Client: My target is a YD repeat-containing protein from Paenibacillus, possibly just one domain: MLTLSGLLDLLPTGEVARVDYAQDDEWYVTRRHGDGAIVYCDQHGKHSDEVIKLTESNLEASYTIL

My starting design is an 88-residue minibinder: MLKIKIEEPVKDIEGYILVLKLKSEISGKPLILGIDKDGDVQLVSAKNISDILKEEVEYAGSEPNSKNEVLKELKELAIKEYEKVKNQ

Computed backbone of the complex, before any changes:
């Protein structure tokens, strides 16, 4: 279980993490090649260009590298 | 207190209402934040984020006293800059 900063430290490029919000919503992120941005993806790492936001929800969420 | 310099704010580019090009005053490493049309802050270029978080915590000593607090301060910096630019 990682914080957002822990995710930014530890998530390797191309690997997937699950985002666990307080409401049982389940989202996935990966680290994009090139710029290292954290972007939303499906559970298999196929991603969009939607970069993670520094919202209160994302700052408070738990992250698990798969 | 962040040791971050805002170099060039750019309005209305690539789907952002504001893009902030930042530079660490500790190491000179760049960071790019964006504010989208909903007013939310994004880590647009996060290549150096891990190093910048480490630098800020080490430089500050006790405050901010965690890397996640540095992220919150970066968010607040971006919001302040947006409010400044919006009122111009």
């Amino acid at each position: 279980m990682l914080t957002l900063s822990g995710l930014l430290d530890l998530l390797p490029t191309g690997e997937v993490a699950r985002v666990d919000y307080a409401q049982d919503d389940e989202w996935y992120v990966t680290r994009r090649h090139g710029d290292g941005a954290i972007v939303y993806c499906d559970q298999h790492g196929k991603h969009s260009d939607e970069v993670i936001k520094l919202t209160e929800s994302n700052l408070e969420a738990s992250y698990t590298i798969l | 207190m962040l040791k971050i310099k805002i170099e060039e704010p750019v309005k209305d580019i690539e789907g952002y209402i504001l893009v902030l090009k930042l530079k660490s005053e500790i190491s000179g490493k760049p960071l790019i934040l964006g504010i989208d049309k909903d007013g939310d802050v994004q880590l647009v270029s996060a290549k150096n984020i891990s190093d910048i978080l480490k630098e800020e915590v080490e430089y500050a000593g006790s405050e901010p006293n965690s890397k996640n607090e540095v992220l919150k301060e970066l968010k607040e910096l971006a919001i302040k800059e947006y409010e400044k630019v919006k009122n111009q």

How does it sit?

Consultant: All structures and binding effects here come from computation, not measurement. The binder's fourth strand meets a target loop: Val41 forms a backbone hydrogen bond with target Leu54, while Asp40 and third-strand Asp36 form salt bridges with target Lys53. Binder Leu43 and first-helix Ile49 rest against target Leu8. From the binder's second helix, Asn68 hydrogen-bonds to the target backbone, Leu71 nestles among the target's helical Leu4, Ser5, Leu8 and Leu59, and Lys72 pairs with target Glu60. This is our reference until a design improves on it.

Client: Does binding get worse or better with binder swaps Lys47 to Ser, Ile49 to Leu and Asn68 to Ser?

Consultant: Far worse, the predictions say, with no reliable pose. Loop residue Lys47 has no lasting contact to lose, but serine may be too short to replace Asn68's bonds to the backbone of target Ser5 and Leu59. No swap is tested alone here.

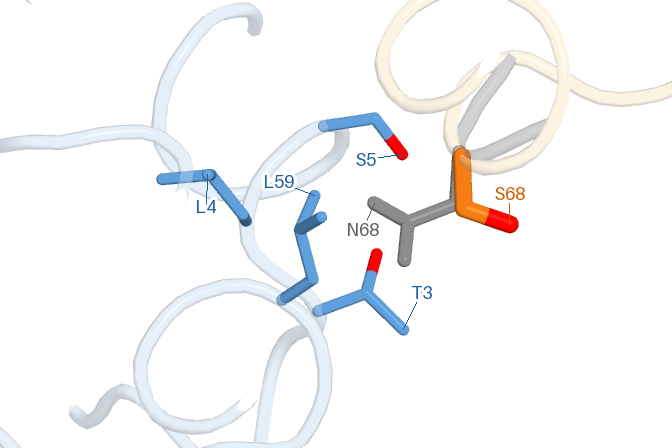
Asn68 to Ser on the earlier pose, with the old side chain gray, the new one orange, and target Thr3, Leu4, Ser5 and Leu59 blue. The close-ups each come from a single predicted structure, whose polar contacts are dashed; some don't hold up in repeat predictions, and the text doesn't count them.

Client: Do Asp40 to Asn, Leu53 to Ala and Lys67 to Arg reduce the binder's affinity?

Consultant: Yes, predicted affinity falls sharply, and the binder cannot be placed with confidence. In the reference, binder Leu53 touches target Ser5 and Lys67 pairs with target Asp9. Neutralizing Asp40 beside target Lys53 may hurt, but the effects are inseparable.

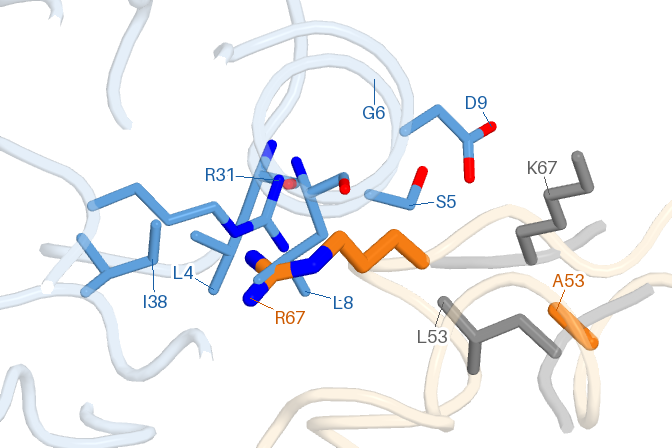
Lys67 to Arg and Leu53 to Ala on the earlier pose, near target Ser5, Leu8 and Asp9.

Client: Should I expect Lys67 to Pro to boost binding?

Consultant: Yes, a boost is predicted, and this becomes the reference. Proline gives up the salt bridge to target Asp9 and only grazes target Ser5, but binder Lys54 takes over that bridge and Ser50 settles against the same aspartate. Proline's rigidity may also suit this early part of the second helix.

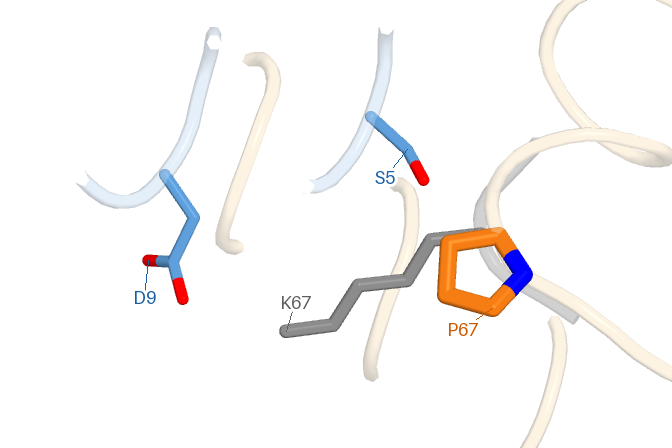
Lys67 to Pro, with target Ser5 and Asp9.

Client: Is binding worse or better with Val41 to Ile and Ile49 to Lys?

Consultant: Far worse, by prediction, and no dependable pose emerges. Isoleucine may crowd the backbone pairing with target Leu54, while lysine puts a charge where Ile49 meets the target's nonpolar Leu8.

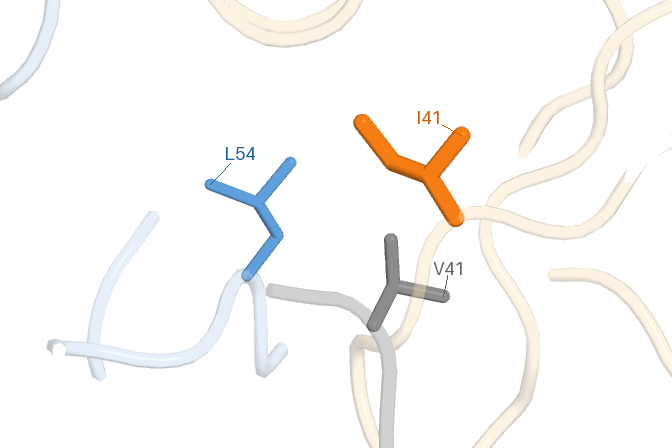
Val41 to Ile, with target Leu54.

Client: Do Lys54 to Glu and Leu71 to Val reduce the binder's affinity?

Consultant: Yes, modelled affinity drops steeply, leaving the placement uncertain. Glutamate in the first helix could repel target Asp9, which the lysine attracts. Valine may be too short to reach the target leucines around Leu71.

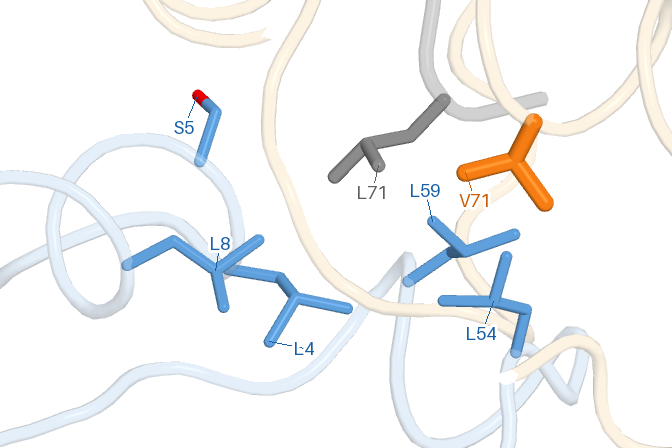
Leu71 to Val on the earlier pose, with target Leu4, Leu8, Leu54 and Leu59.

Client: Should I expect a boost from Asp12 to Lys, Gln42 to Glu and Ser50 to Thr?

Consultant: Yes, a gain is predicted, and all three join the reference. Glu42 lies against target Lys53, which glutamine only brushes. Thr50 keeps the contact with target Asp9, and loop position 12 stays off the interface. However, binder Asp38 and Asp40 lose salt bridges to target Lys53, and Leu43 leaves target Leu54, so the contacts explain the gain only partly.

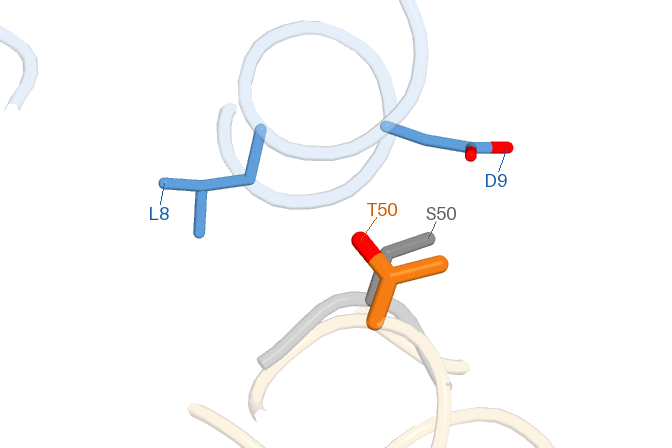
Ser50 to Thr, with target Leu8 and Asp9.

Client: Does binding get worse or better with Val41 to Trp, Glu42 to Pro and Lys75 to Phe?

Consultant: Much worse, as computed. Trp41 keeps the backbone bond to target Leu54 but loses the packing, and Pro42 only skims target Lys53. Second-helix Phe75 adds contacts with target Thr55 and Leu59, and binder Asp40 and Leu43 gain interactions too. Yet Ile49 and Leu71 both release target Leu8, which may outweigh those additions.

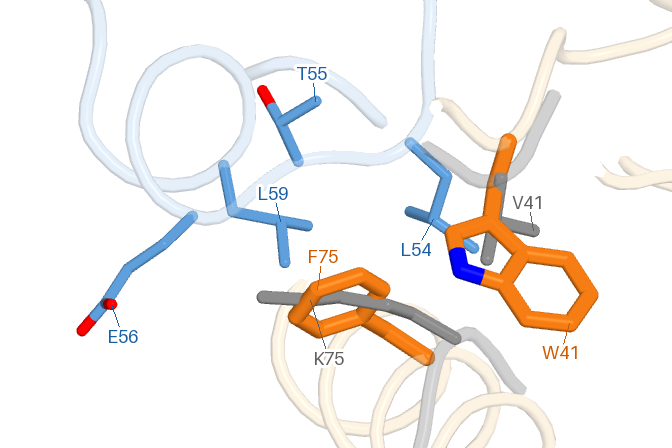
Lys75 to Phe and Val41 to Trp, with target Leu54, Thr55, Glu56 and Leu59.

Client: Do Leu43 to Pro, Leu71 to Lys and Lys75 to Glu reduce affinity?

Consultant: Yes, a large drop is expected, without a credible pose. Both leucines normally cover target Leu8, and Lys75 leans on target Leu54. Proline could distort the strand, and Lys71 would bring a charge into a hydrophobic patch.

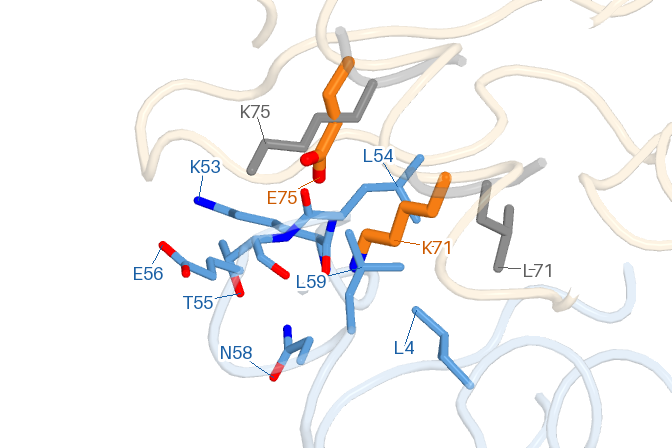
Leu71 to Lys and Lys75 to Glu on the earlier pose, with target Leu4, Leu54 and Leu59.

Client: Should Leu43 to Ser, Lys54 to Glu and Asn68 to Arg boost binding?

Consultant: No, expect a steep decline, with the pose unresolved. Serine offers target Leu8 little nonpolar surface, and glutamate puts a like charge near target Asp9. Arginine probably cannot copy Asn68's close bonds to the backbone of target Leu4, Ser5 and Leu59.

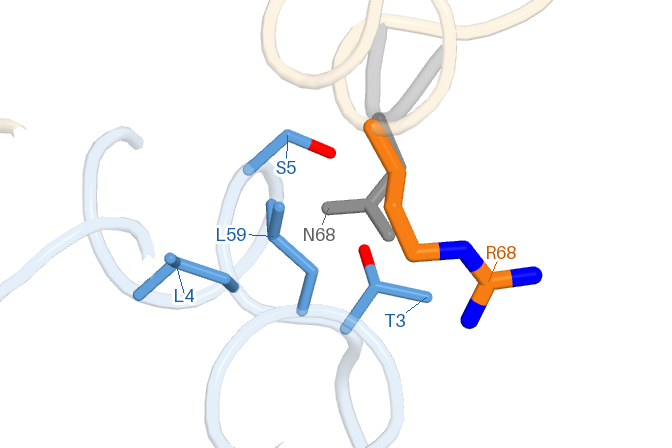
Asn68 to Arg on the earlier pose, with target Thr3, Leu4, Ser5 and Leu59.

Client: Is binding worse or better with Asp40 to Ala, Pro67 to Leu and Lys75 to Ile?

Consultant: Far worse, in the prediction. Ala40 still meets target Lys53, Leu67 grazes target Ser5 as proline does, and Ile75 adds target Leu59. But Ile49 and Leu71 lose target Leu8, and Asn68 trades its bond to target Leu4 for another to Ser5. As with Phe75, new hydrophobic contact comes alongside losses that may matter more.

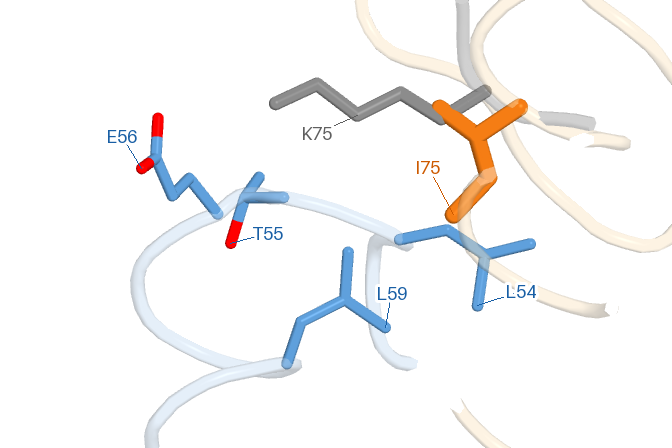
Lys75 to Ile, with target Leu54, Thr55, Glu56 and Leu59.

Client: Do Leu53 to Ala and Glu56 to Gln in the binder reduce affinity?

Consultant: No, predicted affinity increases, and both first-helix swaps enter the reference. Alanine drops the contact with target Ser5, and binder position 56 has no stable contact either way, so contacts don't explain the gain. Ala53 also appears in an earlier, much poorer design, a warning against blaming every swap in a group.

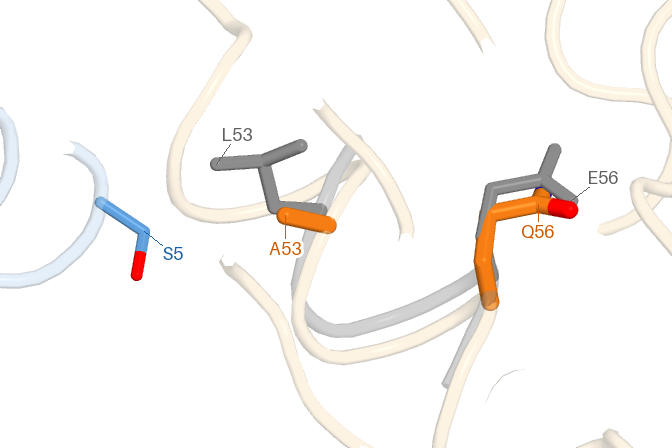
Binder Leu53 to Ala and Glu56 to Gln, with target Ser5.

Client: Should I expect Glu42 to Arg and Lys54 to Tyr to boost binding?

Consultant: No, expect a decline. Arg42 gains a salt bridge to target Glu50 and a bond to the backbone of target Val51, but puts positive charge beside target Lys53, which Glu42 pairs with in the reference. That lysine also exchanges binder Asp36 for Asp40. Tyr54 replaces the salt bridge to target Asp9 with a hydrogen bond. Poorer charge matching is a plausible cause.

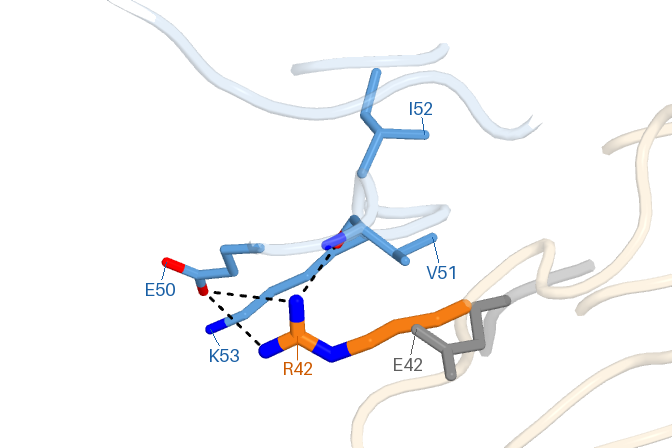
Glu42 to Arg, with target Glu50, Val51, Ile52 and Lys53.

Client: Does binding get worse or better with Leu18 to Phe, Lys23 to Ser and Gly61 to Arg?

Consultant: Better, as modelled, so this is the new reference. Positions 18 and 23 in the second strand and 61 in a loop make no sustained target contact before or after, and Ile49 loses target Leu8. The interface offers no explanation, though the binder's own fold might benefit.

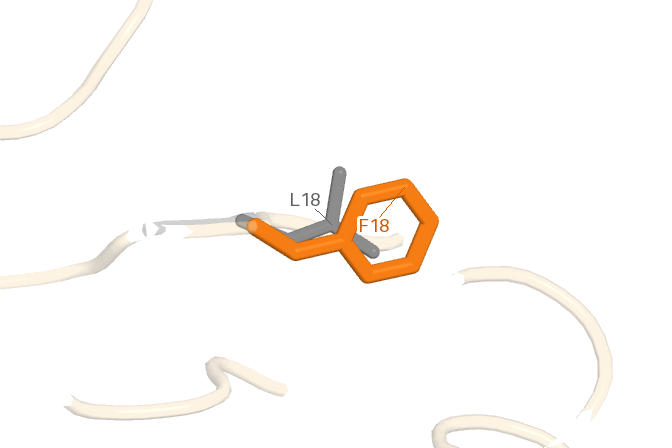
Leu18 to Phe, with no target residue near enough to draw.

Client: Do Asn68 to Arg, Leu71 to Ile and Lys75 to Ala reduce affinity?

Consultant: Yes, computed affinity falls a long way. Arg68 merely rests on target Leu59, with none of asparagine's hydrogen bonds. Ile71 gains target Leu54 but loses Leu4 and Leu8, while Ala75 still touches target Leu54. Restored packing by binder Leu43 and Ile49 apparently cannot compensate.

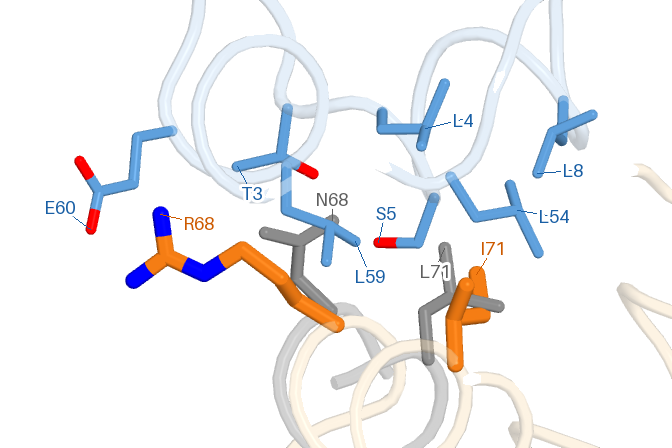
Asn68 to Arg and Leu71 to Ile, with target Leu4, Ser5, Leu8, Leu54 and Leu59.

Client: Should I expect a boost from Asp40 to Gly and Leu71 to Glu?

Consultant: No, expect a severe decline and no trustworthy pose. Glycine removes the side chain lying against target Lys53 and Thr55 and may loosen the strand. Burying glutamate among the target's leucines is probably costly too.

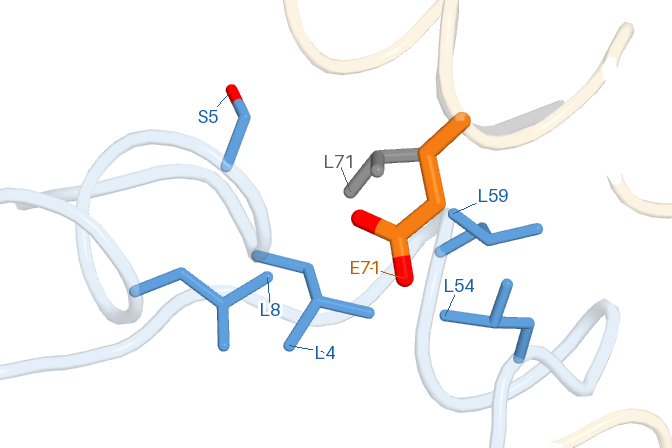
Leu71 to Glu on the earlier pose, with target Leu4, Leu8, Leu54 and Leu59.

Client: Is binding worse or better with Asp36 to Glu, Glu42 to Asp and Leu43 to Phe?

Consultant: Far worse is the prediction, with no clear docking. Both acids keep their charge but change their reach, possibly spoiling the salt bridges to target Lys53. Phenylalanine may also be too bulky against target Leu8.

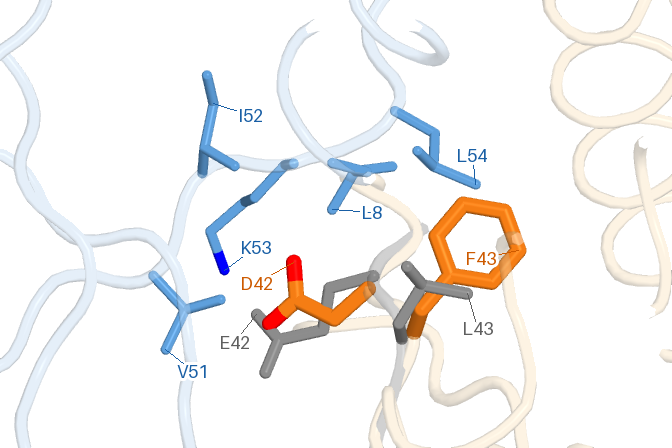
Glu42 to Asp and Leu43 to Phe on the earlier pose, with target Leu8, Ile52, Lys53 and Leu54.

Client: Does Lys47 to Asp reduce affinity?

Consultant: No, predicted affinity stays about level, and the reference keeps its lysine. Neither side chain holds on to the target, which may be why this loop tolerates a charge reversal.

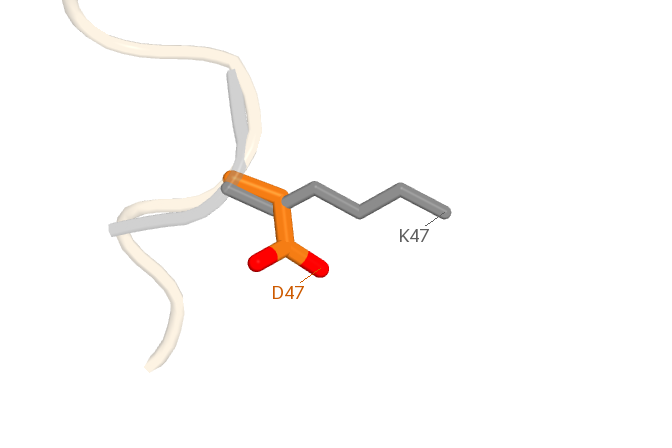
Lys47 to Asp, with no target residue close enough to show.

Client: Should Val41 to Ala, Asp51 to Leu and Leu71 to Ile boost binding?

Consultant: No, expect a large decline. The pose shifts, Ala41 loses the backbone bond to target Leu54, and Ile71 meets target Leu54 and Leu59 while leaving Leu4, Ser5 and Leu8. Binder position 51, in the first helix, stays out of contact. Both Ile71 designs lose that position's hold on target Leu4 and Leu8, suggesting that shape matters as well as hydrophobicity.

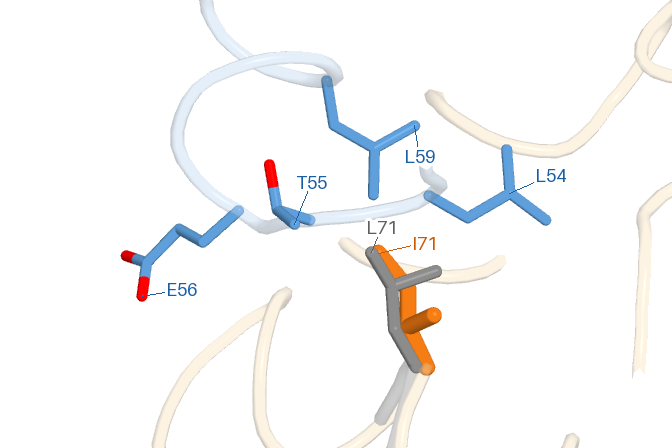
Leu71 to Ile, with the earlier binder laid onto the new pose beside target Leu54, Thr55, Glu56 and Leu59.

Client: Which design is best overall?

Consultant: The current reference, predicted to bind far better than the start: MLKIKIEEPVKKIEGYIFVLKLSSEISGKPLILGIDKDGDVELVSAKNITDIAKEQVEYARSEPNSPNEVLKELKELAIKEYEKVKNQ

It carries Asp12 to Lys, Leu18 to Phe, Lys23 to Ser, Gln42 to Glu, Ser50 to Thr, Leu53 to Ala, Glu56 to Gln, Gly61 to Arg and Lys67 to Pro, and its interface is modelled with confidence.

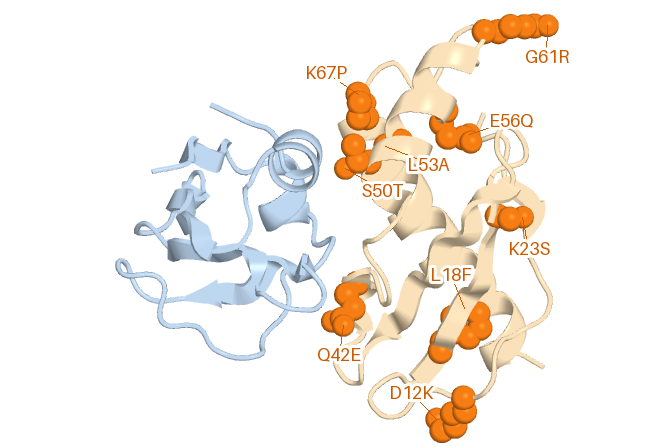
The final complex, with the target pale blue, the binder pale orange and side chains that differ from the start as orange spheres.

Client: So what does this target want from a binder?

Consultant: The predictions favor leucines at binder positions 43 and 71 to cover the target's leucine patch, and Asn68, whose small amide bonds to the nearby target backbone. Along the target loop, they favor Val41 pairing with target Leu54, and acidic Asp36, Asp40 and Glu42 around target Lys53. Binder Thr50 and Lys54 meet target Asp9, Lys72 pairs with target Glu60, and Lys75 lies on target Leu54. Pro67 is the only gain traced to a single swap.

They argue against charged, shorter or differently branched side chains at 71, replacing Asn68, resizing Val41 or Leu43, proline in the fourth strand, and like charges facing target Lys53 or Asp9, though these lessons are inferred from grouped swaps. Overall, they favor keeping that core intact while varying its edges and positions away from the interface.